A tyrosine on a strand of the target is the landmark of this site, which also offers a run of glutamates, a leucine patch and an arginine-rich loop. The target is an (S)-ureidoglycine aminohydrolase cupin domain-containing protein from Microbacterium, possibly one domain of it, and the binder is an 87-residue minibinder. All structures and effects on binding here come from a prediction model, not from laboratory measurement.

Target sequence: MTAPVRPVHLPGPAALPLGPATVRADALTEGFREAEREDHLDLLNGLEVGVWEGTAGRFPARRDGYSEVCQILGGRATLHTDGGEPVELRAGDTIVMPTGWSGRWELHEPLRKLYVIVHDRRSPRGESSEVP

Starting binder: PTYVDFLFGGYDRVDARALRFLLILLFDKFYTEEELYEISDFIKEYFEENGIGRSILLTKEDFVEVARLVVKEFPSVNAEDVEYYLQ

Predicted starting complex, target first:
């Protein structure tokens, strides 16, 4: 008999404790720190769910090979898309960065977000065509 | 093109989050699901211990290096079988 599949519950994600804060090496703001927690990881389906927080500051970002849905839980930011128009974000907003997106985050104050990451297409086990 | 070229799908470099997932796609051929979660944790710890932050871009050569470290740490599989896909 197998164990039942159980839901993953994020009670009050705006207040959940995160892992240790670390300095982001590619930040455009000196001493920019970020932290996160990984609440759900489905490796075979390429699904990740968690909470992220950053201090005020700017950093470049890309979504090469995956897309990300973000629900802003607190803070304010401007999302700058390379070659596109900026988007102003605040608590309660949802933003999707599709695969291939590149740009820059500009956090005007500490910002916390719930994130959902979906990695690009999966080859089904035993059904994939493989490189020699 | 190599299997690693296929996994990178036209990217020359990917961030640590993407690299970890690409490594899991490789290792799914060899390891059980339970082992894959242990391997995922090992890869995350490796990145943290070596100062590989979320923004650092990693190459196909980095992929191969980490893959070999994983096989060394998780020797339940035949290393030569994995090496076939890394060439």
């Amino acid at each position: 008999m197998t164990a039942p599949v159980r839901p993953v519950h994020l009670p009050g994600p705006a207040a959940l404790p995160l892992g240790p804060a670390t300095v982001r090496a590619d930040a455009l703001t000196e001493g920019f720190r970020e932290a996160e927690r990984e609440d759900h990881l489905d490796l075979l389906n390429g699904l990740e769910v968690g909470v992220w927080e950053g201090t005020a500051g700017r950093f470049p970002a890309r979504r090469d090979g995956y897309s990300e849905v973000c629900q802003i839980l607190g803070g304010r930011a401007t999302l700058h898309t390379d070659g596109g128009e900026p988007v102003e974000l605040r608590a309660g907003d949802t933003i999707v960065m599709p695969t291939g997106w590149s740009g820059r985050w500009e956090l005007h104050e500490p910002l916390r977000k719930l994130y959902v990451i979906v990695h690009d297409r999966r080859s089904p086990r035993g059904e994939s065509s493989e490189v020699p | 093109p190599t299997y690693v070229d296929f996994l990178f799908g036209g990217y020359d470099r990917v961030d640590a989050r993407a690299l970890r997932f690409l490594l899991i796609l490789l290792f799914d051929k060899f390891y059980t699901e339970e082992e894959l979660y242990e391997i995922s944790d090992f890869i995350k710890e490796y990145f943290e211990e070596n100062g590989i932050g979320r923004s650092i871009l990693l190459t196909k050569e980095d992929f191969v290096e980490v893959a070999r470290l994983v096989v060394k740490e998780f020797p339940s599989v035949n290393a030569e079988d994995v090496e076939y896909y890394l060439q």

Each round makes replacements in the working design, the best binder so far.

Round 1. Binder D28, in helix 2, lies against target R125 and forms a salt bridge with it. Is binding better after D28->E, or not?

Prediction: Better, yes. E28 bridges to target R121 instead. The extra methylene probably gives the same negative charge a better reach into the arginine-rich loop. E28 joins the working design.

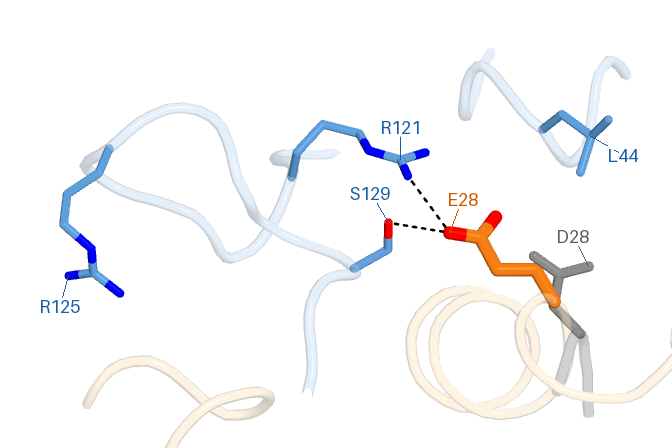
Binder D28->E, with the old side chain gray, the new one orange, and target L44, R121, R125 and S129 blue. These views use one predicted model apiece and draw its polar contacts as dashes; the discussion ignores those that don't recur across predictions.

Round 2. Binder Y11, in a loop, rests against target D64, while E28 pairs with target R121. Which better describes the Y11->R/E28->S variant: a stronger binder than the working design, or a weaker one?

Prediction: A weaker one, so it is dropped. R11 hydrogen-bonds to the backbone of target D64 but sits near the like charge of R122. S28 only grazes target L44, and binder R20 gains a bridge to target E38. Repulsion or the lost R121 bridge could be responsible, and this pair alone cannot separate them.

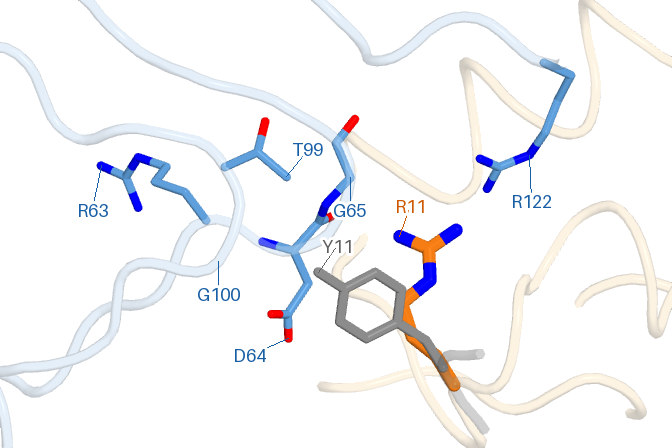
Binder Y11->R, shown with target residues including D64, G65 and R122.

Round 3. Binder E28 still bridges from helix 2 to target R121. If E28->P were made, would binding suffer?

Prediction: Yes, severely, and E28 stays. P28 has no salt bridge and merely brushes target L44. Despite some gains elsewhere, binder F6 and R17 lose contact with target R122 and H119, respectively. Proline lacks both the charge and a backbone NH, so it probably disturbs the helix as well.

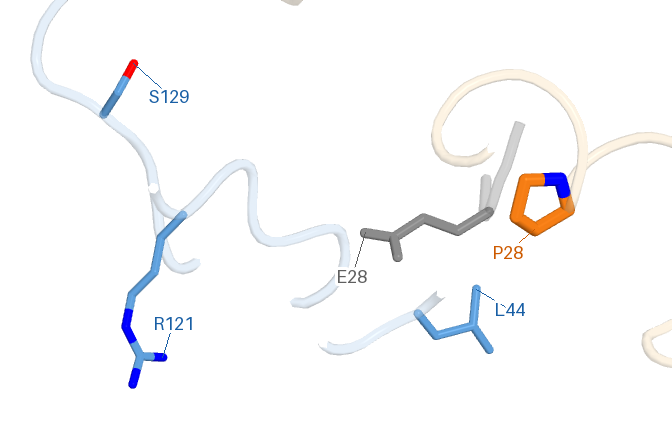
Binder E28->P beside target L44, R121 and S129.

Round 4. Binder K29, in helix 2, has only faint contact with target S129, E130 and V131. Does K29->R make this a better binder?

Prediction: No, it is essentially no different. R29 skims target P132, and binder F21 and L25 come against target R121. Exchanging positive side chains at this fringe seems to matter little, and K29 remains.

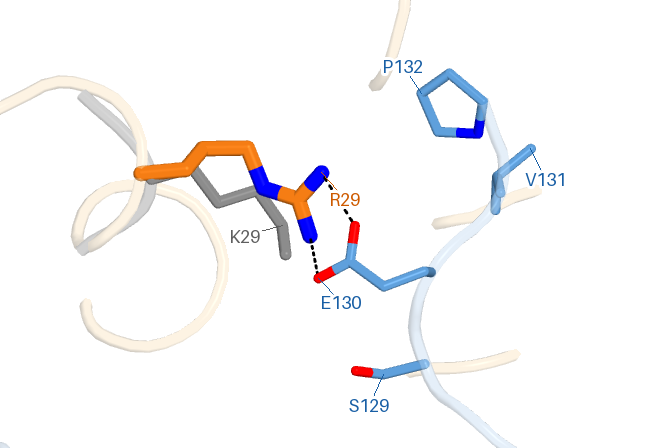
Binder K29->R near target S129, E130, V131 and P132.

Round 5. Binder K72, in helix 4, makes no lasting contact with the target. Is K72->E an upgrade for binding?

Prediction: No, it is a sideways move and is not kept. E72 is just as uninvolved, which likely explains why reversing the charge does so little. New links from binder R20 and S55 to target E38 and R24, respectively, bring no evident benefit.

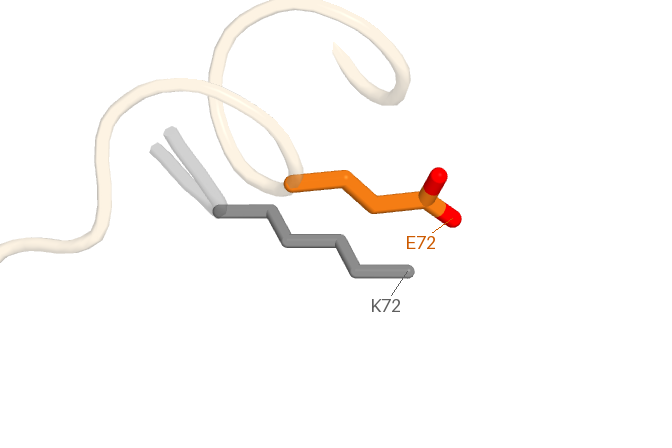
Binder K72->E, with no target residue near enough to draw.

Round 6. Binder Y11 lies against target D64. Does Y11->R by itself affect how the binder binds?

Prediction: It doesn't appear to, and Y11 stays. R11 keeps contact with target D64, adding a salt bridge and a hydrogen bond to its backbone, while binder F6 loses contact with target R122. These changes may cancel. The result also points to E28->S as the likelier cause of the decline in round 2.

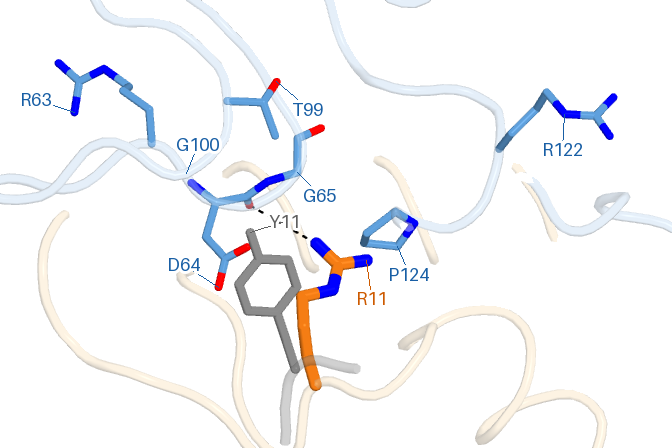
Binder Y11->R among target residues including R63, D64, G65 and R122.

Round 7. Binder L7, in helix 1, hydrogen-bonds through its backbone to target R122. Binder Y37, in helix 3, rests on target L41 and L43 and hydrogen-bonds to their backbone. Is binding better after L7->Q/Y37->F, or not?

Prediction: It is far worse, and neither replacement is kept. Q7 hardly reaches target R122 and S123. F37 still meets both leucines but has no hydroxyl for their backbone, and binder E33 loses contact with target L44. Lost hydrogen bonds are a plausible cause, though either replacement could contribute.

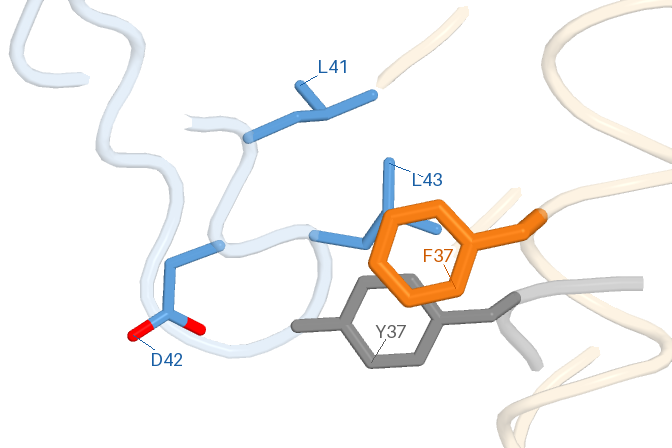
Binder Y37->F against target L41, D42 and L43.

Round 8. In the binder's loops, D15 touches and hydrogen-bonds to target Y66, and S55 sits against target D26. Is the D15->N/S55->N variant a stronger binder than the working design, or a weaker one?

Prediction: A stronger binder. N15 keeps the hydrogen bond to target Y66, while N55 lies against target R24 and hydrogen-bonds to it. Binder R20 gains a bridge to target E38. The longer reach at 55 may help, as may shedding a negative charge near an acidic surface, but neither effect is isolated. Both replacements are carried forward.

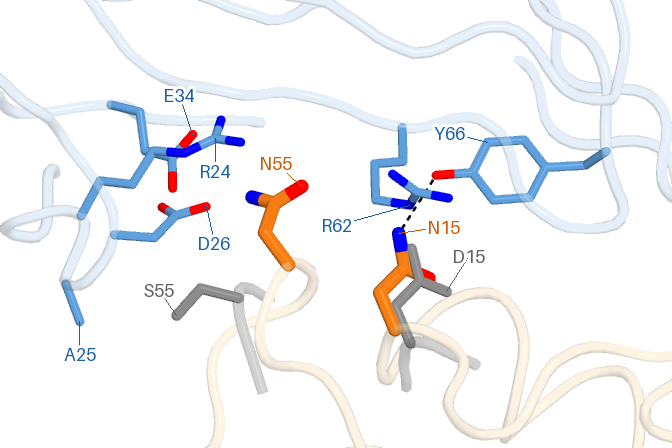
Binder D15->N/S55->N, shown with target residues including R24, D26 and Y66.

Round 9. In the updated working design, binder L7 still bonds to target R122, and Y37 to the backbone of target L41 and L43. If L7->Q/Y37->F were made now, would binding suffer?

Prediction: Yes, heavily, and the pair is discarded. This time Q7 preserves the backbone bond to target R122, while F37 loses its hydrogen bonds and touches only L43. The missing tyrosine hydroxyl is common to both attempts, making it the likelier cause, although Q7 is not cleared.

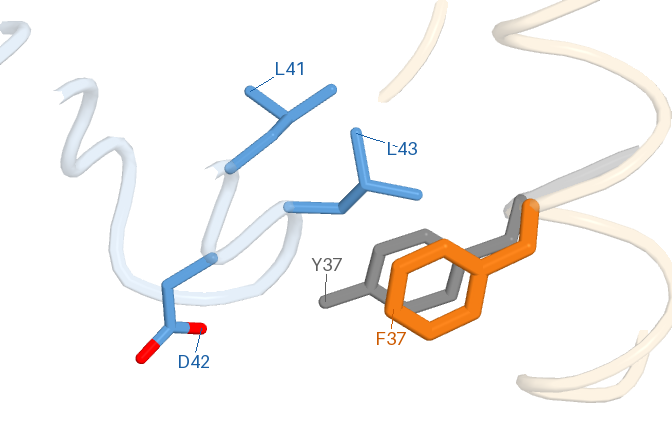
Binder Y37->F alongside target L41, D42 and L43.

Round 10. Binder F6, in helix 1, contacts target R122 and V131, and binder A18, in helix 2, sits against target Y66. Does F6->W/A18->M make this a better binder?

Prediction: No, a much worse one, which is set aside. W6 meets target R122 and S123, and M18 spreads over G65 and Y66. Binder R20 loses its bridge to target E48, and Y37 no longer rests on target L41. Added bulk at either position may push the surfaces out of register.

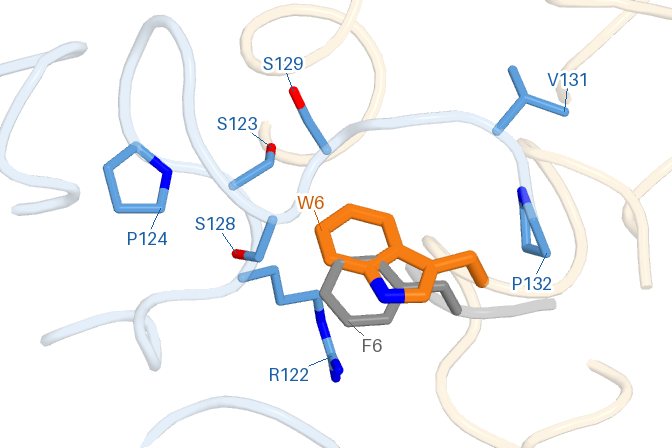
Binder F6->W with target residues including R122, S123 and V131.

Round 11. Binder K29 now has no persistent contact with the target. Is K29->Q an upgrade over the working design?

Prediction: No, the two are about level, so K29 is retained. Q29 finds no partner either, although binder R54 gains a bridge to target E38. With lysine, arginine and glutamine faring alike, charge here seems unimportant.

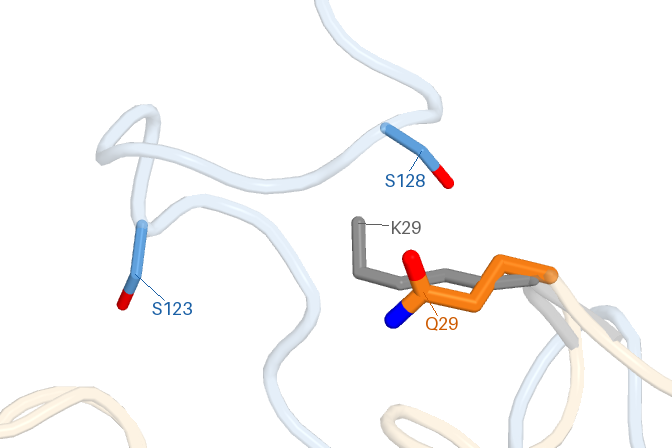
Binder K29->Q near target S123 and S128.

Round 12. Binder Y3, in helix 1, leans on target V131, and binder A18 on target Y66. Does Y3->Q/A18->M affect binding?

Prediction: It seems to: binding weakens sharply, and both are dropped. Q3 contacts target P132, M18 meets G65 instead of Y66, and the binder shifts on the target. The bridge from binder R20 to target E48 disappears again, as does the hydrogen bond from binder N55 to target R24. Crowding by methionine would fit both this round and round 10, though Q3 may share the blame.

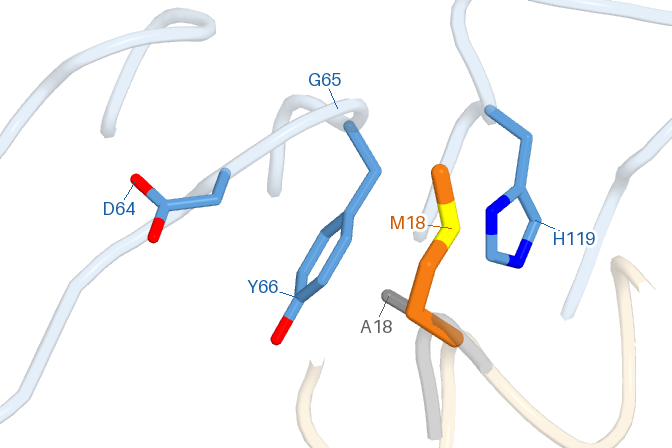
Binder A18->M beside target D64, G65, Y66 and H119.

Round 13. The ring of binder F6 lies against target R122 and V131. Is binding better after F6->Y, or not?

Prediction: Not better; about unchanged. Y6 stays against target R122 and hydrogen-bonds to its backbone, but gives up V131. An exposed hydrogen bond may gain little over one made with water. F6 stays.

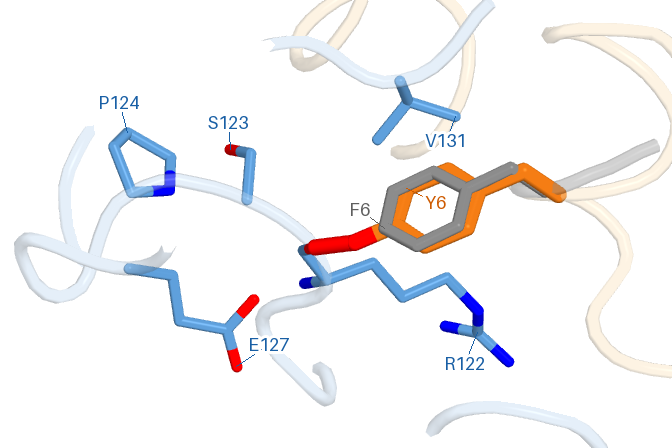
Binder F6->Y with target residues including R122, S123 and V131.

Round 14. Binder Y11 contacts target D64, and binder A18 contacts target Y66. Which better describes the Y11->E/A18->L variant: stronger than the working design, or weaker?

Prediction: Much weaker, and it is not adopted. E11 bridges to target R62 but lies close to the negative D64, while L18 makes only glancing contacts around Y66. Despite new links elsewhere, binder R20 and K44 lose their bridges to target E48 and E38, respectively. Repulsion may contribute, but every variant that enlarges A18 loses the R20 bridge to E48, suggesting too little room at position 18.

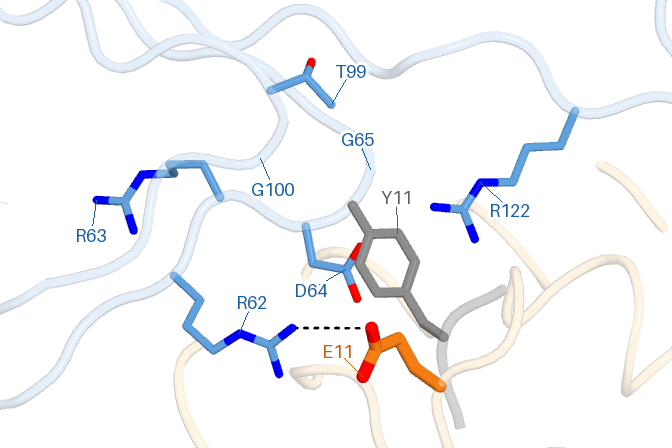
Binder Y11->E among target residues including R62, D64 and R122.

Round 15. Binder L25, in helix 2, only just reaches target D120 and R121. If L25->E were made, would binding suffer?

Prediction: No, binding would actually improve. E25 lies along target R121 and R122 and hydrogen-bonds to the backbone of R122 and S123. Binder Y3, L7 and R17 also settle against target S129, R122 and H119, respectively. A carboxylate can accept backbone hydrogen bonds that leucine cannot, and probably suits this positive loop even without a salt bridge. E25 enters the working design.

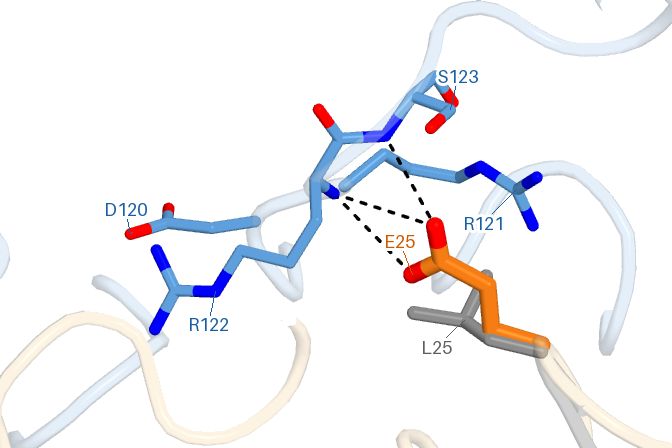
Binder L25->E beside target D120, R121, R122 and S123.

Round 16. With E25 in place, binder F6 rests against target R122. Does F6->Y make this version a better binder?

Prediction: No, it is much the same, and F6 is kept. Y6 holds that contact and adds hydrogen bonds to the target's R122 backbone and to S123. The contacts alone do not explain why these bring no gain.

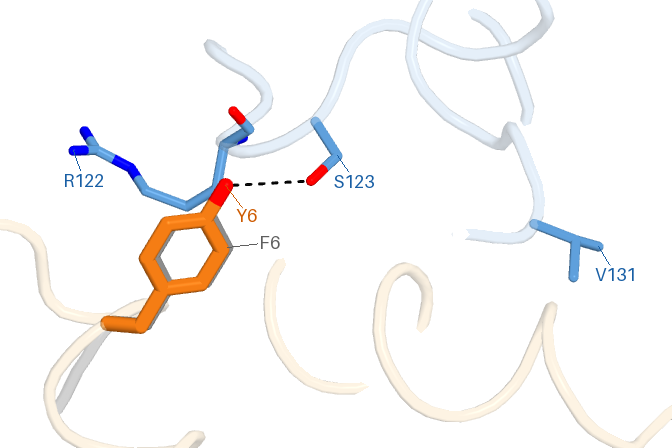
Binder F6->Y next to target R122, S123 and V131.

The best design overall carries D15->N/L25->E/D28->E/S55->N. It is predicted to bind far better than the starting binder, with a confidently modelled interface.

Final binder: PTYVDFLFGGYDRVNARALRFLLIELFEKFYTEEELYEISDFIKEYFEENGIGRNILLTKEDFVEVARLVVKEFPSVNAEDVEYYLQ

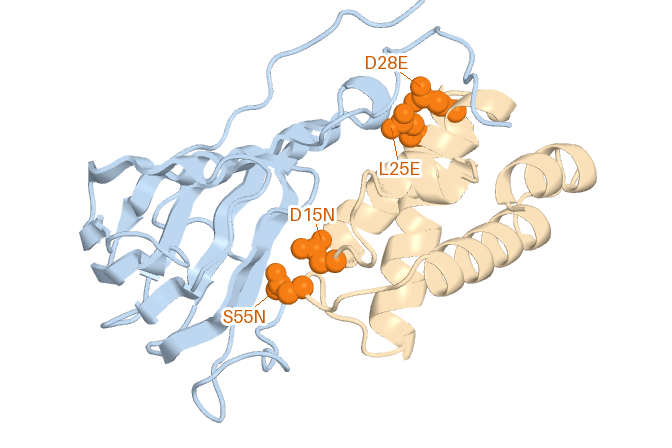
The whole final complex, with the target pale blue, the binder pale orange and the side chains that differ from the start as orange spheres.

What does this target want from a binder? The predictions favor glutamates at binder positions 25 and 28, one bonding to the backbone of the arginine-rich loop and the other pairing with target R121 and R125. They also favor asparagines at 15 and 55, tested only together, which hydrogen-bond to target Y66 and R24. Tyrosine appears to suit position 37, where its ring meets target L41 and L43 and its hydroxyl can reach their backbone.

Much of the remaining modelled interface is never varied. Binder R17, R20, K44 and R54 supply positive charge to target E36, E38 and E48, while binder F21 and I24 cover the leucine patch.

The predictions argue against proline at binder position 28. From paired replacements only, they also discourage serine at 28, phenylalanine at 37, and methionine or leucine in place of the small A18 beside target Y66. The replacements tried at 29 and 72 offer no expected gain, nor do the extra polar contacts of tyrosine at 6 or arginine at 11.